How does a small protein grip a helical surface that is largely oily but edged with charges? It has to cover leucines and phenylalanines, fit against small alanines, and accommodate nearby lysines and glutamates. That is the problem posed by this site on a WXG100 family type VII secretion target from Nocardia.

The target sequence is: MSEILYDQKAMDRLFDELKANGSKINGEIDALQSAAKSFHDNLGGEQAQASFQQASDKMNEALADTRQKLDALAGKVESAKNAALEADGRVGDGFAGF

The starting design, a 76-residue minibinder, is: SYRAAVEAFAALIDDDDARRLRERLRDGASPEDLATFVGRAAVRRYQPGLDDSEAEQPFSSLRRAFLRLLERLRRQ

Predicted structure:
């Protein structure tokens, strides 16, 4: 049916949007980590810097979990796209073989 | 994931302010209010000797970065 070809184009656009969203969130996490480093570097004492670095490490660990979940989501979207293409190709190949 | 990011920000501030941050989140505070609160709490904890004018640059940079991340996560 022609809807299969249309659904494939819609799937490609959805995949691209999800990748772009994930990339933008990762970029904002990077920007936050840069802002935190600048804050750290402008602290006036070694004790304050060490204390902030320790807190920042905990924050960065929690943000890494978010980044990892975004990467896993992108992988699941890629797998779903590949499975749809394989199913579509199998139907097409079977028909052409007759 | 929005809530997880706010909890991650709580790691930068003392326990009293972290409790207040969580209360603001439960009470429906905007991303801007949350980012402002966290940024000021961080400056207050780590740079207590700065006056308001000296604290402006570190506060603005942290607040902006917190806010941008929260806005991205809310759109999901």
């Amino acid at each position: 049916m022609s809807e299969i070809l249309y659904d494939q184009k819609a799937m490609d656009r959805l995949f691209d949007e999800l990748k772009a969203n994930g990339s933008k969130i990762n970029g904002e996490i990077d920007a936050l980590q840069s802002a935190a480093k600048s804050f750290h570097d402008n602290l006036g004492g070694e004790q304050a810097q060490a204390s902030f670095q320790q807190a920042s490490d905990k924050m960065n660990e929690a943000l890494a979990d978010t980044r990892q979940k975004l990467d896993a989501l992108a992988g699941k979207v890629e797998s779903a796209k590949n499975a749809a293409l394989e199913a579509d190709g199998r139907v097409g190949d079977g028909f052409a073989g007759f | 994931s929005y809530r997880a990011a706010v909890e991650a920000f709580a790691a930068l501030i003392d326990d009293d302010d972290a409790r207040r941050l969580r209360e603001r989140l439960r009470d429906g505070a905007s991303p801007e209010d949350l980012a402002t609160f966290v940024g000021r709490a961080a400056v207050r904890r780590y740079q207590p000797g700065l006056d308001d004018s000296e604290a402006e640059q570190p506060f603005s940079s942290l607040r902006r970065a917190f806010l941008r991340l929260l806005e991205r996560l809310r759109r999901q």

All structures and outcomes here are computed predictions, and none has been checked by experiment. Each candidate carries mutations in the binder and is compared with the parent sequence, the best design up to that point.

## Leu12, Tyr46 and Gln47

Is binding impaired by L12R/Y46M/Q47M? Yes, it is predicted to be severely impaired, and the candidate cannot be placed reliably on the target. In the parent, Leu12 rests on target Phe52, Ala55, Ser56 and Met59, while Tyr46 covers target Phe39, Leu43, Ser51 and Phe52. Gln47 hydrogen-bonds to the backbone of target Asn42. Burying arginine's charge, removing an aromatic ring and giving up that bond could each be costly.

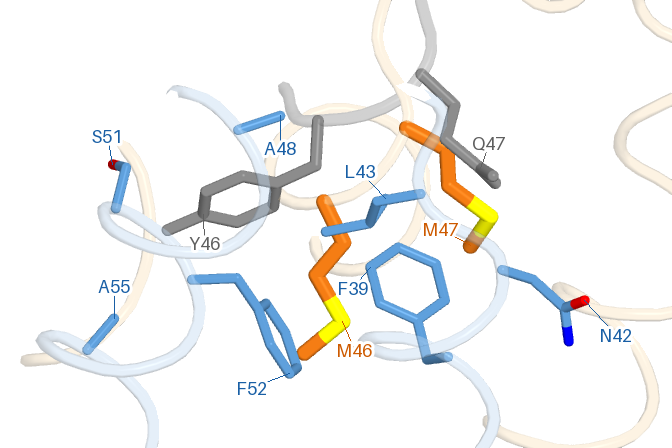
Y46M and Q47M, laid onto the parent's pose near target Phe39, Leu43 and Phe52, with old side chains gray, new ones orange and target residues blue. Each close-up shows one of several predicted models, with close polar atoms joined by dashes; some don't hold up in repeat predictions, and the text doesn't count them.

## Ala42 and Leu69

Consider A42V/L69S. Does it raise, lower or preserve binding? It lowers predicted binding sharply, leaving no dependable pose. The parent's Ala42 only grazes target Phe39, but Leu69, in binder helix 5, lies against target Glu28 and Ile29. A short, polar serine probably leaves that patch uncovered, though valine's extra bulk may also matter.

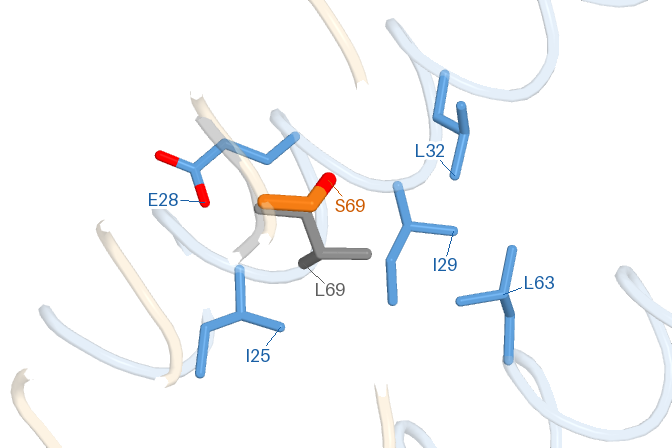
L69S beside target Glu28, Ile29 and Leu32.

## Tyr46 and Leu69

Might the Y46F/L69I candidate be expected to bind more poorly? No; binding should be similar, and the parent stays. Phe46 keeps the same partners as tyrosine, suggesting that the ring matters more than the hydroxyl. Ile69 still meets target Glu28 and Ile29 and also reaches Leu32. Elsewhere, binder Leu62 picks up target Ala36, while binder Gln76 loses target Ile25.

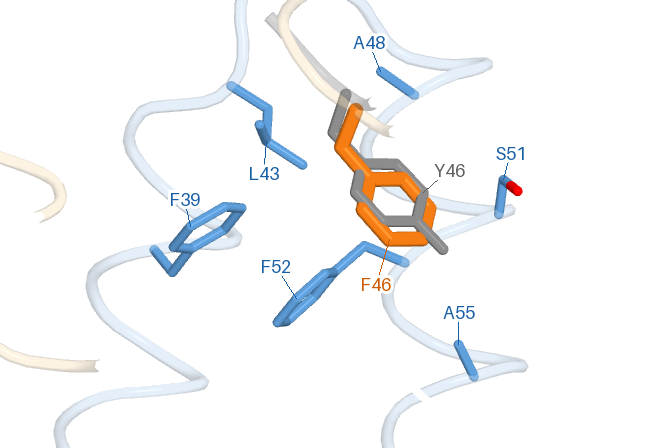
Y46F among target Phe39, Leu43, Ser51 and Phe52.

## Arg45, Leu69 and Gln76

If I may ask, does R45M/L69H/Q76S reduce the binder's hold on the target? Yes, the modelled hold is greatly reduced, and no trustworthy pose emerges. Arg45 has no steady target contact in the parent, whereas Gln76 leans on target Ile25. Histidine puts a polar ring where Leu69 meets target Ile29, a plausible mismatch, and the shorter Ser76 may add to the loss.

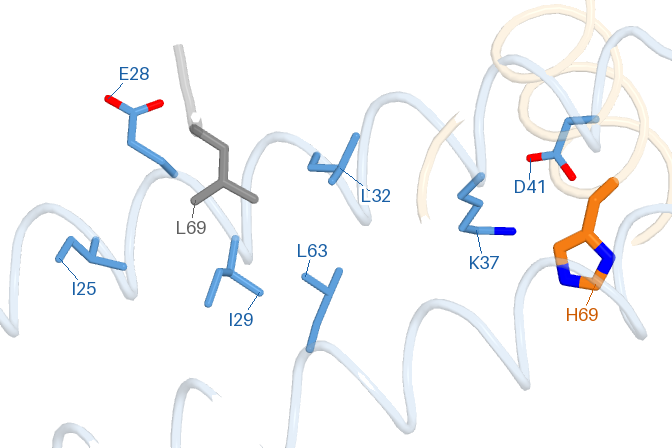
L69H, laid onto the parent's pose near target Ile25, Glu28 and Ile29.

## Ser1 and Ala65

Does the S1I/A65Y candidate bind less well than the parent sequence? Yes, far less well, according to the prediction. Ser1 merely brushes target Thr66, while Ile1 reaches target Lys69 and Leu70. Tyr65 extends alanine's contact with target Leu32 to Ala31 and Ala35. These added contacts do not explain the decline, although a large ring may be hard to fit between closely packed helices.

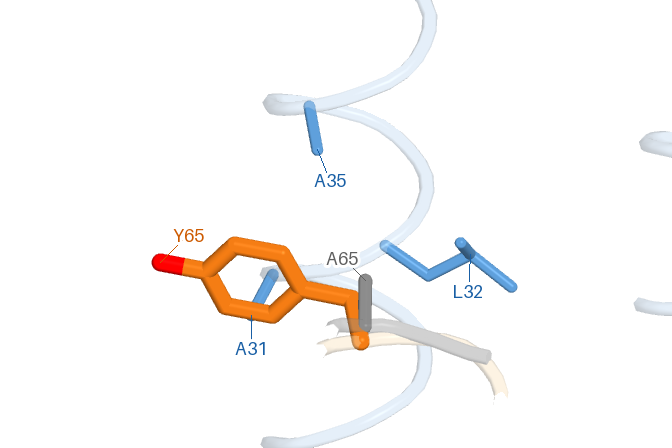
A65Y against target Ala31, Leu32 and Ala35.

## Gln47, Pro58 and Arg72

How is binding affected by Q47L/P58K/R72H? Hardly at all in the prediction, so the parent stays, but the binder adopts a different pose. Leu47 gives up glutamine's hydrogen bond and its contact with target Phe39, lying instead on target Leu43 and Ala48. Lys58 trades proline's contact with target Phe39 for a hydrogen bond to the target's Leu43 backbone. His72 sits by target Ala31, losing both arginine's salt bridge to target Glu28 and its like-charge encounter with target Lys24. Gains and losses may simply balance.

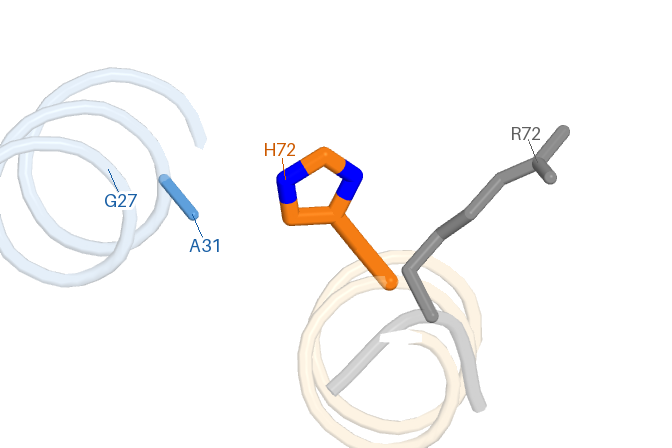
R72H near target Gly27 and Ala31, with the old binder laid onto the new pose.

## Ala11 and Gly49

Is binding impaired by A11F/G49H? Not at all; it is predicted to be enhanced, and this candidate becomes the parent sequence. Phe11, in binder helix 1, meets target Lys58 and Met59 just as alanine does, but a ring can cover more of their long hydrocarbon stretches. That is a likely source of the gain, which comes despite binder Tyr46 losing touch with target Leu43. Neither Gly49 nor His49 contacts the target steadily, though an effect on the binder's loop remains possible.

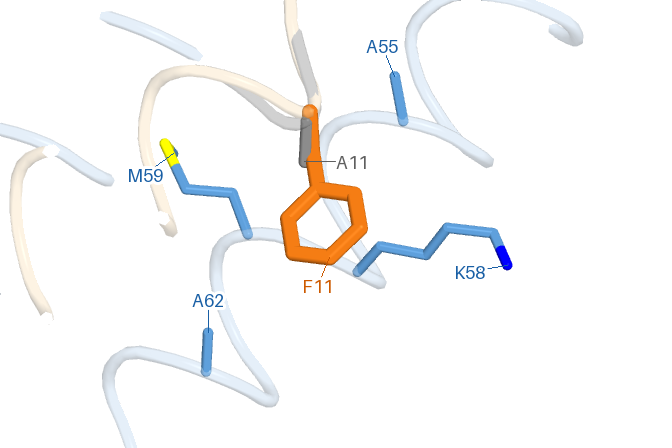
A11F beside target Ala55, Lys58, Met59 and Ala62.

## Phe11 and Tyr46

Consider F11K/Y46E. Does binding rise, fall or hold steady? It is predicted to fall steeply, with no reliable pose. Both mutations swap a ring for a charge. Lys11 would face the like charge of target Lys58, and Glu46 would have to shed water to sit between target Phe39 and Phe52. Either could account for the loss.

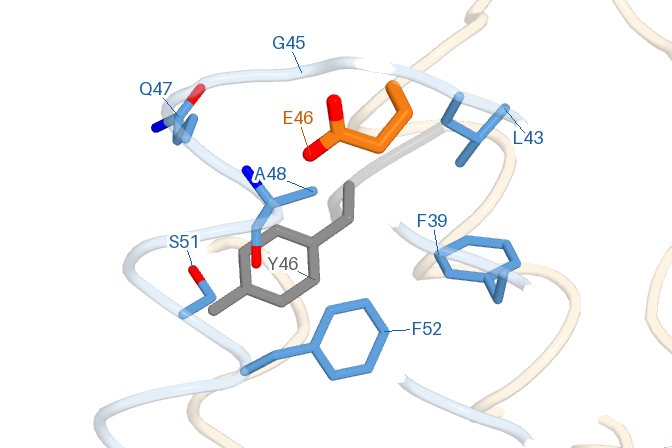
Y46E near target Phe39, Leu43, Ser51 and Phe52.

## Leu62 and Leu69

Might L62I/L69D be expected to weaken binding? Yes, much poorer binding is expected, and the binder's placement becomes uncertain. Leu62 lies on target Ala35 and Phe39 in the parent, and isoleucine changes its shape while staying hydrophobic. Aspartate seems the harsher change, bringing a negative charge beside target Glu28 and the oily Ile29.

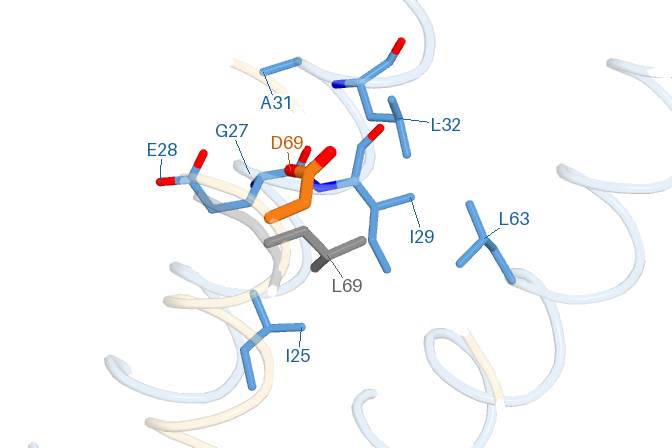
L69D, laid onto the parent's pose near target Glu28, Ile29 and Leu32.

## Leu62, Ala65 and Leu73

Would you say that L62M/A65V/L73G loosens the binder's hold? It does, greatly, in the model, and the pose shifts. Met62 keeps target Phe39 but loses Ala35, and Val65 moves from target Leu32 to Ala35 and Ser38. Gly73 has no side chain to replace leucine's contact with target Ile25. Binder Ala8 and Phe9 change partners too, suggesting that losing an anchor or adding bulk at position 65 unseats the wider interface.

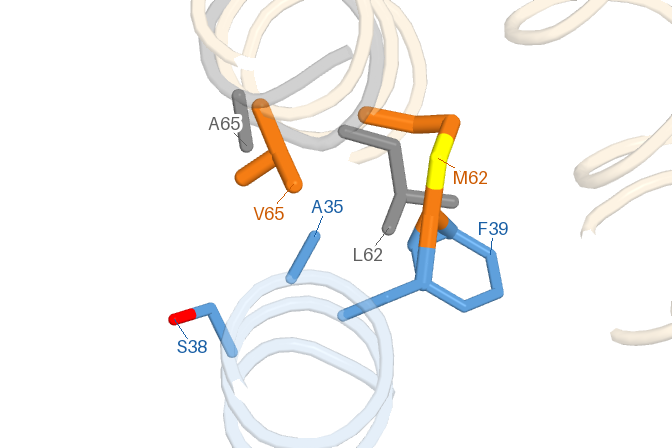
A65V and L62M near target Ala35, Ser38 and Phe39, with the old binder laid onto the new pose.

## Leu62 and Gln76

Does the L62F/Q76V candidate bind less well than its parent? Yes, predicted binding is much weaker. Phe62 retains target Ala35 and reaches Leu32, Ala36 and Phe52, but loses Phe39. Val76 only skims target Ile25, where glutamine sits snugly, and binder Arg72 loses that residue as well. The ring may be too bulky, or the end of the binder may be less well anchored.

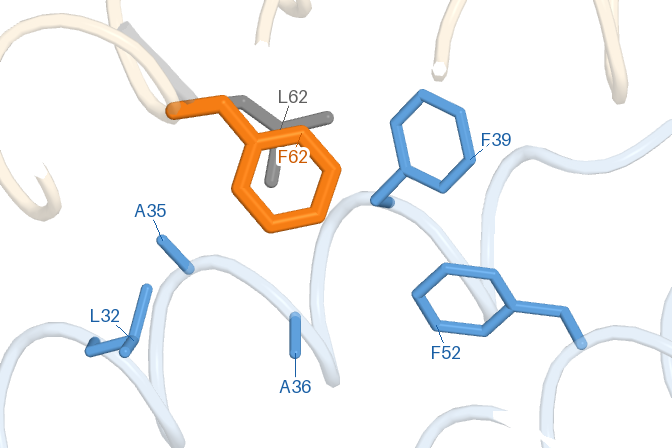
L62F among target Leu32, Ala35, Ala36, Phe39 and Phe52.

## Leu12 and Leu62

What does L12V/L62F do to binding? It harms it considerably, by the prediction. The shorter Val12 keeps target Phe52, Ala55 and Met59 but no longer reaches Ser56. Phe62 again spreads across the target, this time retaining Phe39. Two poor candidates now share that ring, which casts suspicion on its size, although neither tests it alone.

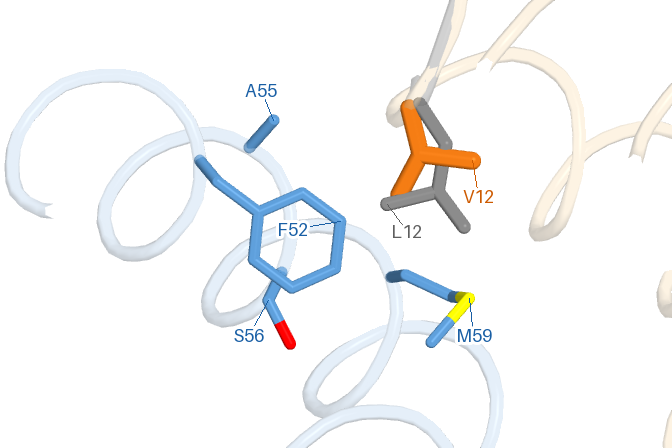
L12V facing target Phe52, Ala55, Ser56 and Met59.

## Phe9 and Phe66

Is binding impaired by F9Y/F66Y? Yes, heavily, in the model. Both rings still touch target Leu32, and binder Tyr46 and Gln47 even regain earlier contacts, so the contacts do not explain the result. Each mutation adds a hydroxyl, and burying one without a hydrogen-bond partner could be costly, whether against the target or inside the binder.

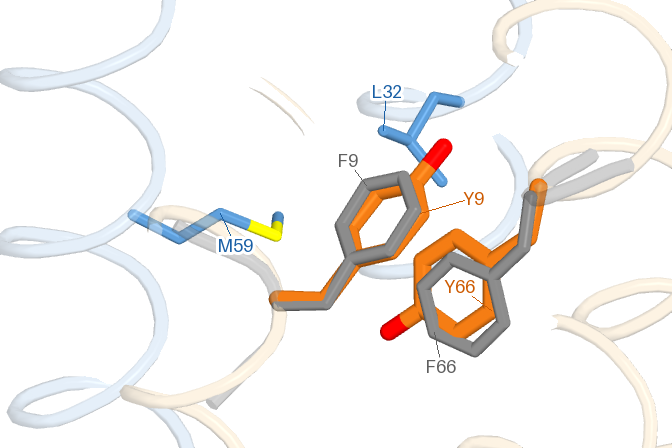
F9Y and F66Y near target Leu32 and Met59.

## Asp14, Phe66 and Arg72

Consider D14A/F66I/R72A. Does it raise, lower or preserve binding? It raises predicted binding, and the candidate becomes the parent sequence. Position 14 has no steady target contact before or after, and Ile66 only grazes target Leu32, which phenylalanine presses against. Ala72 gives up most of arginine's contact with target Lys24 and Ile25 but removes a positive charge beside that lysine. Meanwhile, binder Ala42 settles on target Phe39, binder Tyr46 regains target Leu43, and binder Pro58 moves from target Phe39 to Asn42. Less repulsion and a better fit are plausible, but no single mutation can be credited.

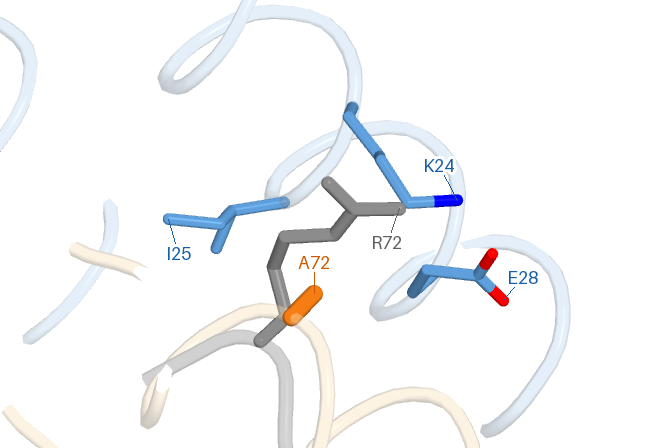
R72A near target Lys24, Ile25 and Glu28.

## Tyr46, Gln47 and Ala72

Might the Y46S/Q47F/A72W candidate be expected to bind more poorly? Yes, far poorer binding is expected, without a credible pose. Serine cannot cover the hydrophobic patch under Tyr46, and Phe47 cannot make glutamine's side-chain hydrogen bond, now directed at the backbone of target Gly44. Tryptophan may also crowd target Lys24, Ile25 and Glu28, which Ala72 touches only lightly.

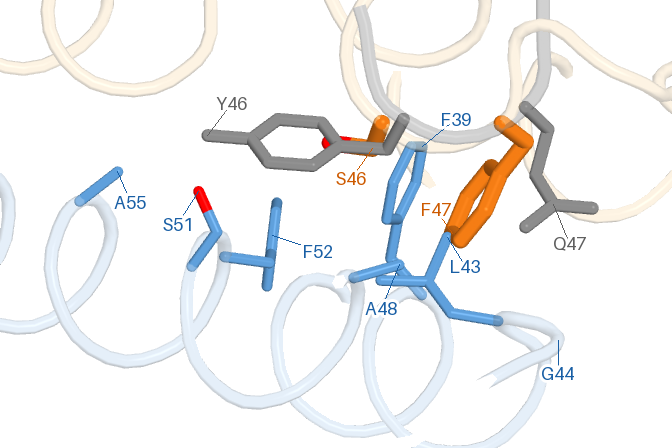
Y46S and Q47F, laid onto the parent's pose near target Phe39, Leu43, Gly44 and Phe52.

## Tyr46, Ile66 and Leu73

May I ask whether Y46Q/I66F/L73A reduces the binder's hold? Yes, the computed hold is much reduced, and the pose cannot be trusted. Phe66 restores a residue that earlier parents accommodate, so suspicion falls mainly on the other mutations. Gln46 offers a polar amide to target Phe39 and Phe52, and Ala73 probably falls short of target Ile25.

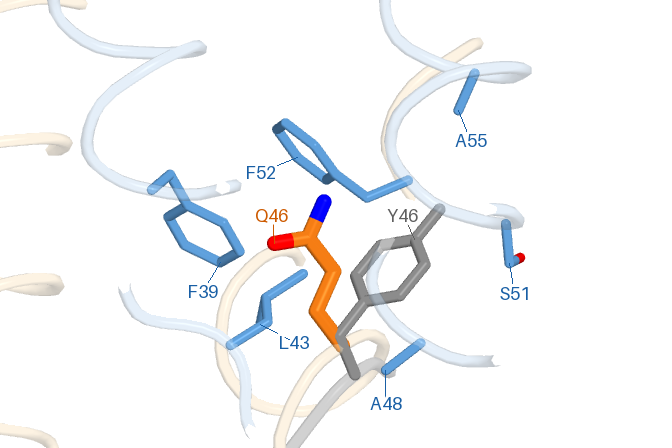
Y46Q, laid onto the parent's pose near target Phe39, Leu43, Ser51 and Phe52.

## What this target asks of a binder

The best design carries A11F/D14A/G49H/F66I/R72A. It is predicted to bind far better than the starting design, with a confidently modelled interface.

Its sequence is: SYRAAVEAFAFLIADDDARRLRERLRDGASPEDLATFVGRAAVRRYQPHLDDSEAEQPFSSLRRAILRLLEALRRQ

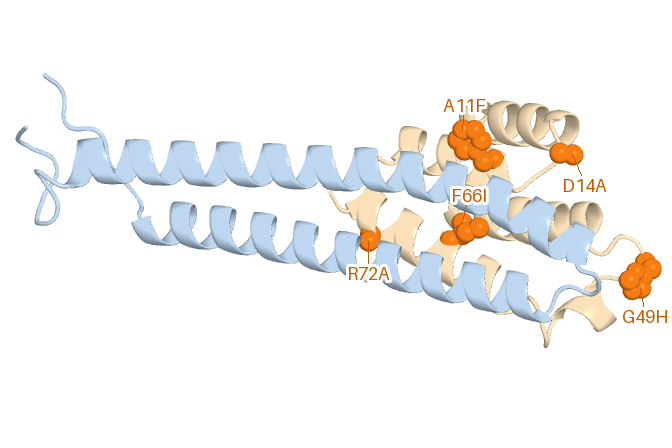
The whole final complex, with the target pale blue, the binder pale orange and the side chains that differ from the start as orange spheres.

The predictions favor a continuous hydrophobic face, though every candidate combines mutations, so preferences at single positions remain inferences. Binder position 46 appears to need an aromatic ring, tyrosine or phenylalanine, over target Phe39, Leu43 and Phe52, with binder Ala42, Val43 and Phe59 helping to enclose Phe39. In helix 1, the favored arrangement has Phe9 on target Leu32 and Met59, Phe11 along target Lys58 and Met59, and Leu12 against target Phe52 and Met59.

Along helix 5, the predictions favor leucine at 62 on target Phe39, a small alanine at 65 on target Leu32, leucine or isoleucine at 69 on target Ile29, and leucine at 73 on target Ile25. Isoleucine suits 66, and a small, uncharged residue suits 72, near target Lys24. Gln47 supplies a hydrogen bond to the target's backbone, though one candidate does about as well without it.

The predictions discourage charges at 11 and 12, nonaromatic residues at 46, polar residues at 69, paired hydroxyls at 9 and 66, extra bulk at 62 and 65, and a shortened side chain at 73. On this surface, the right size and polarity appear to matter more than touching additional target residues.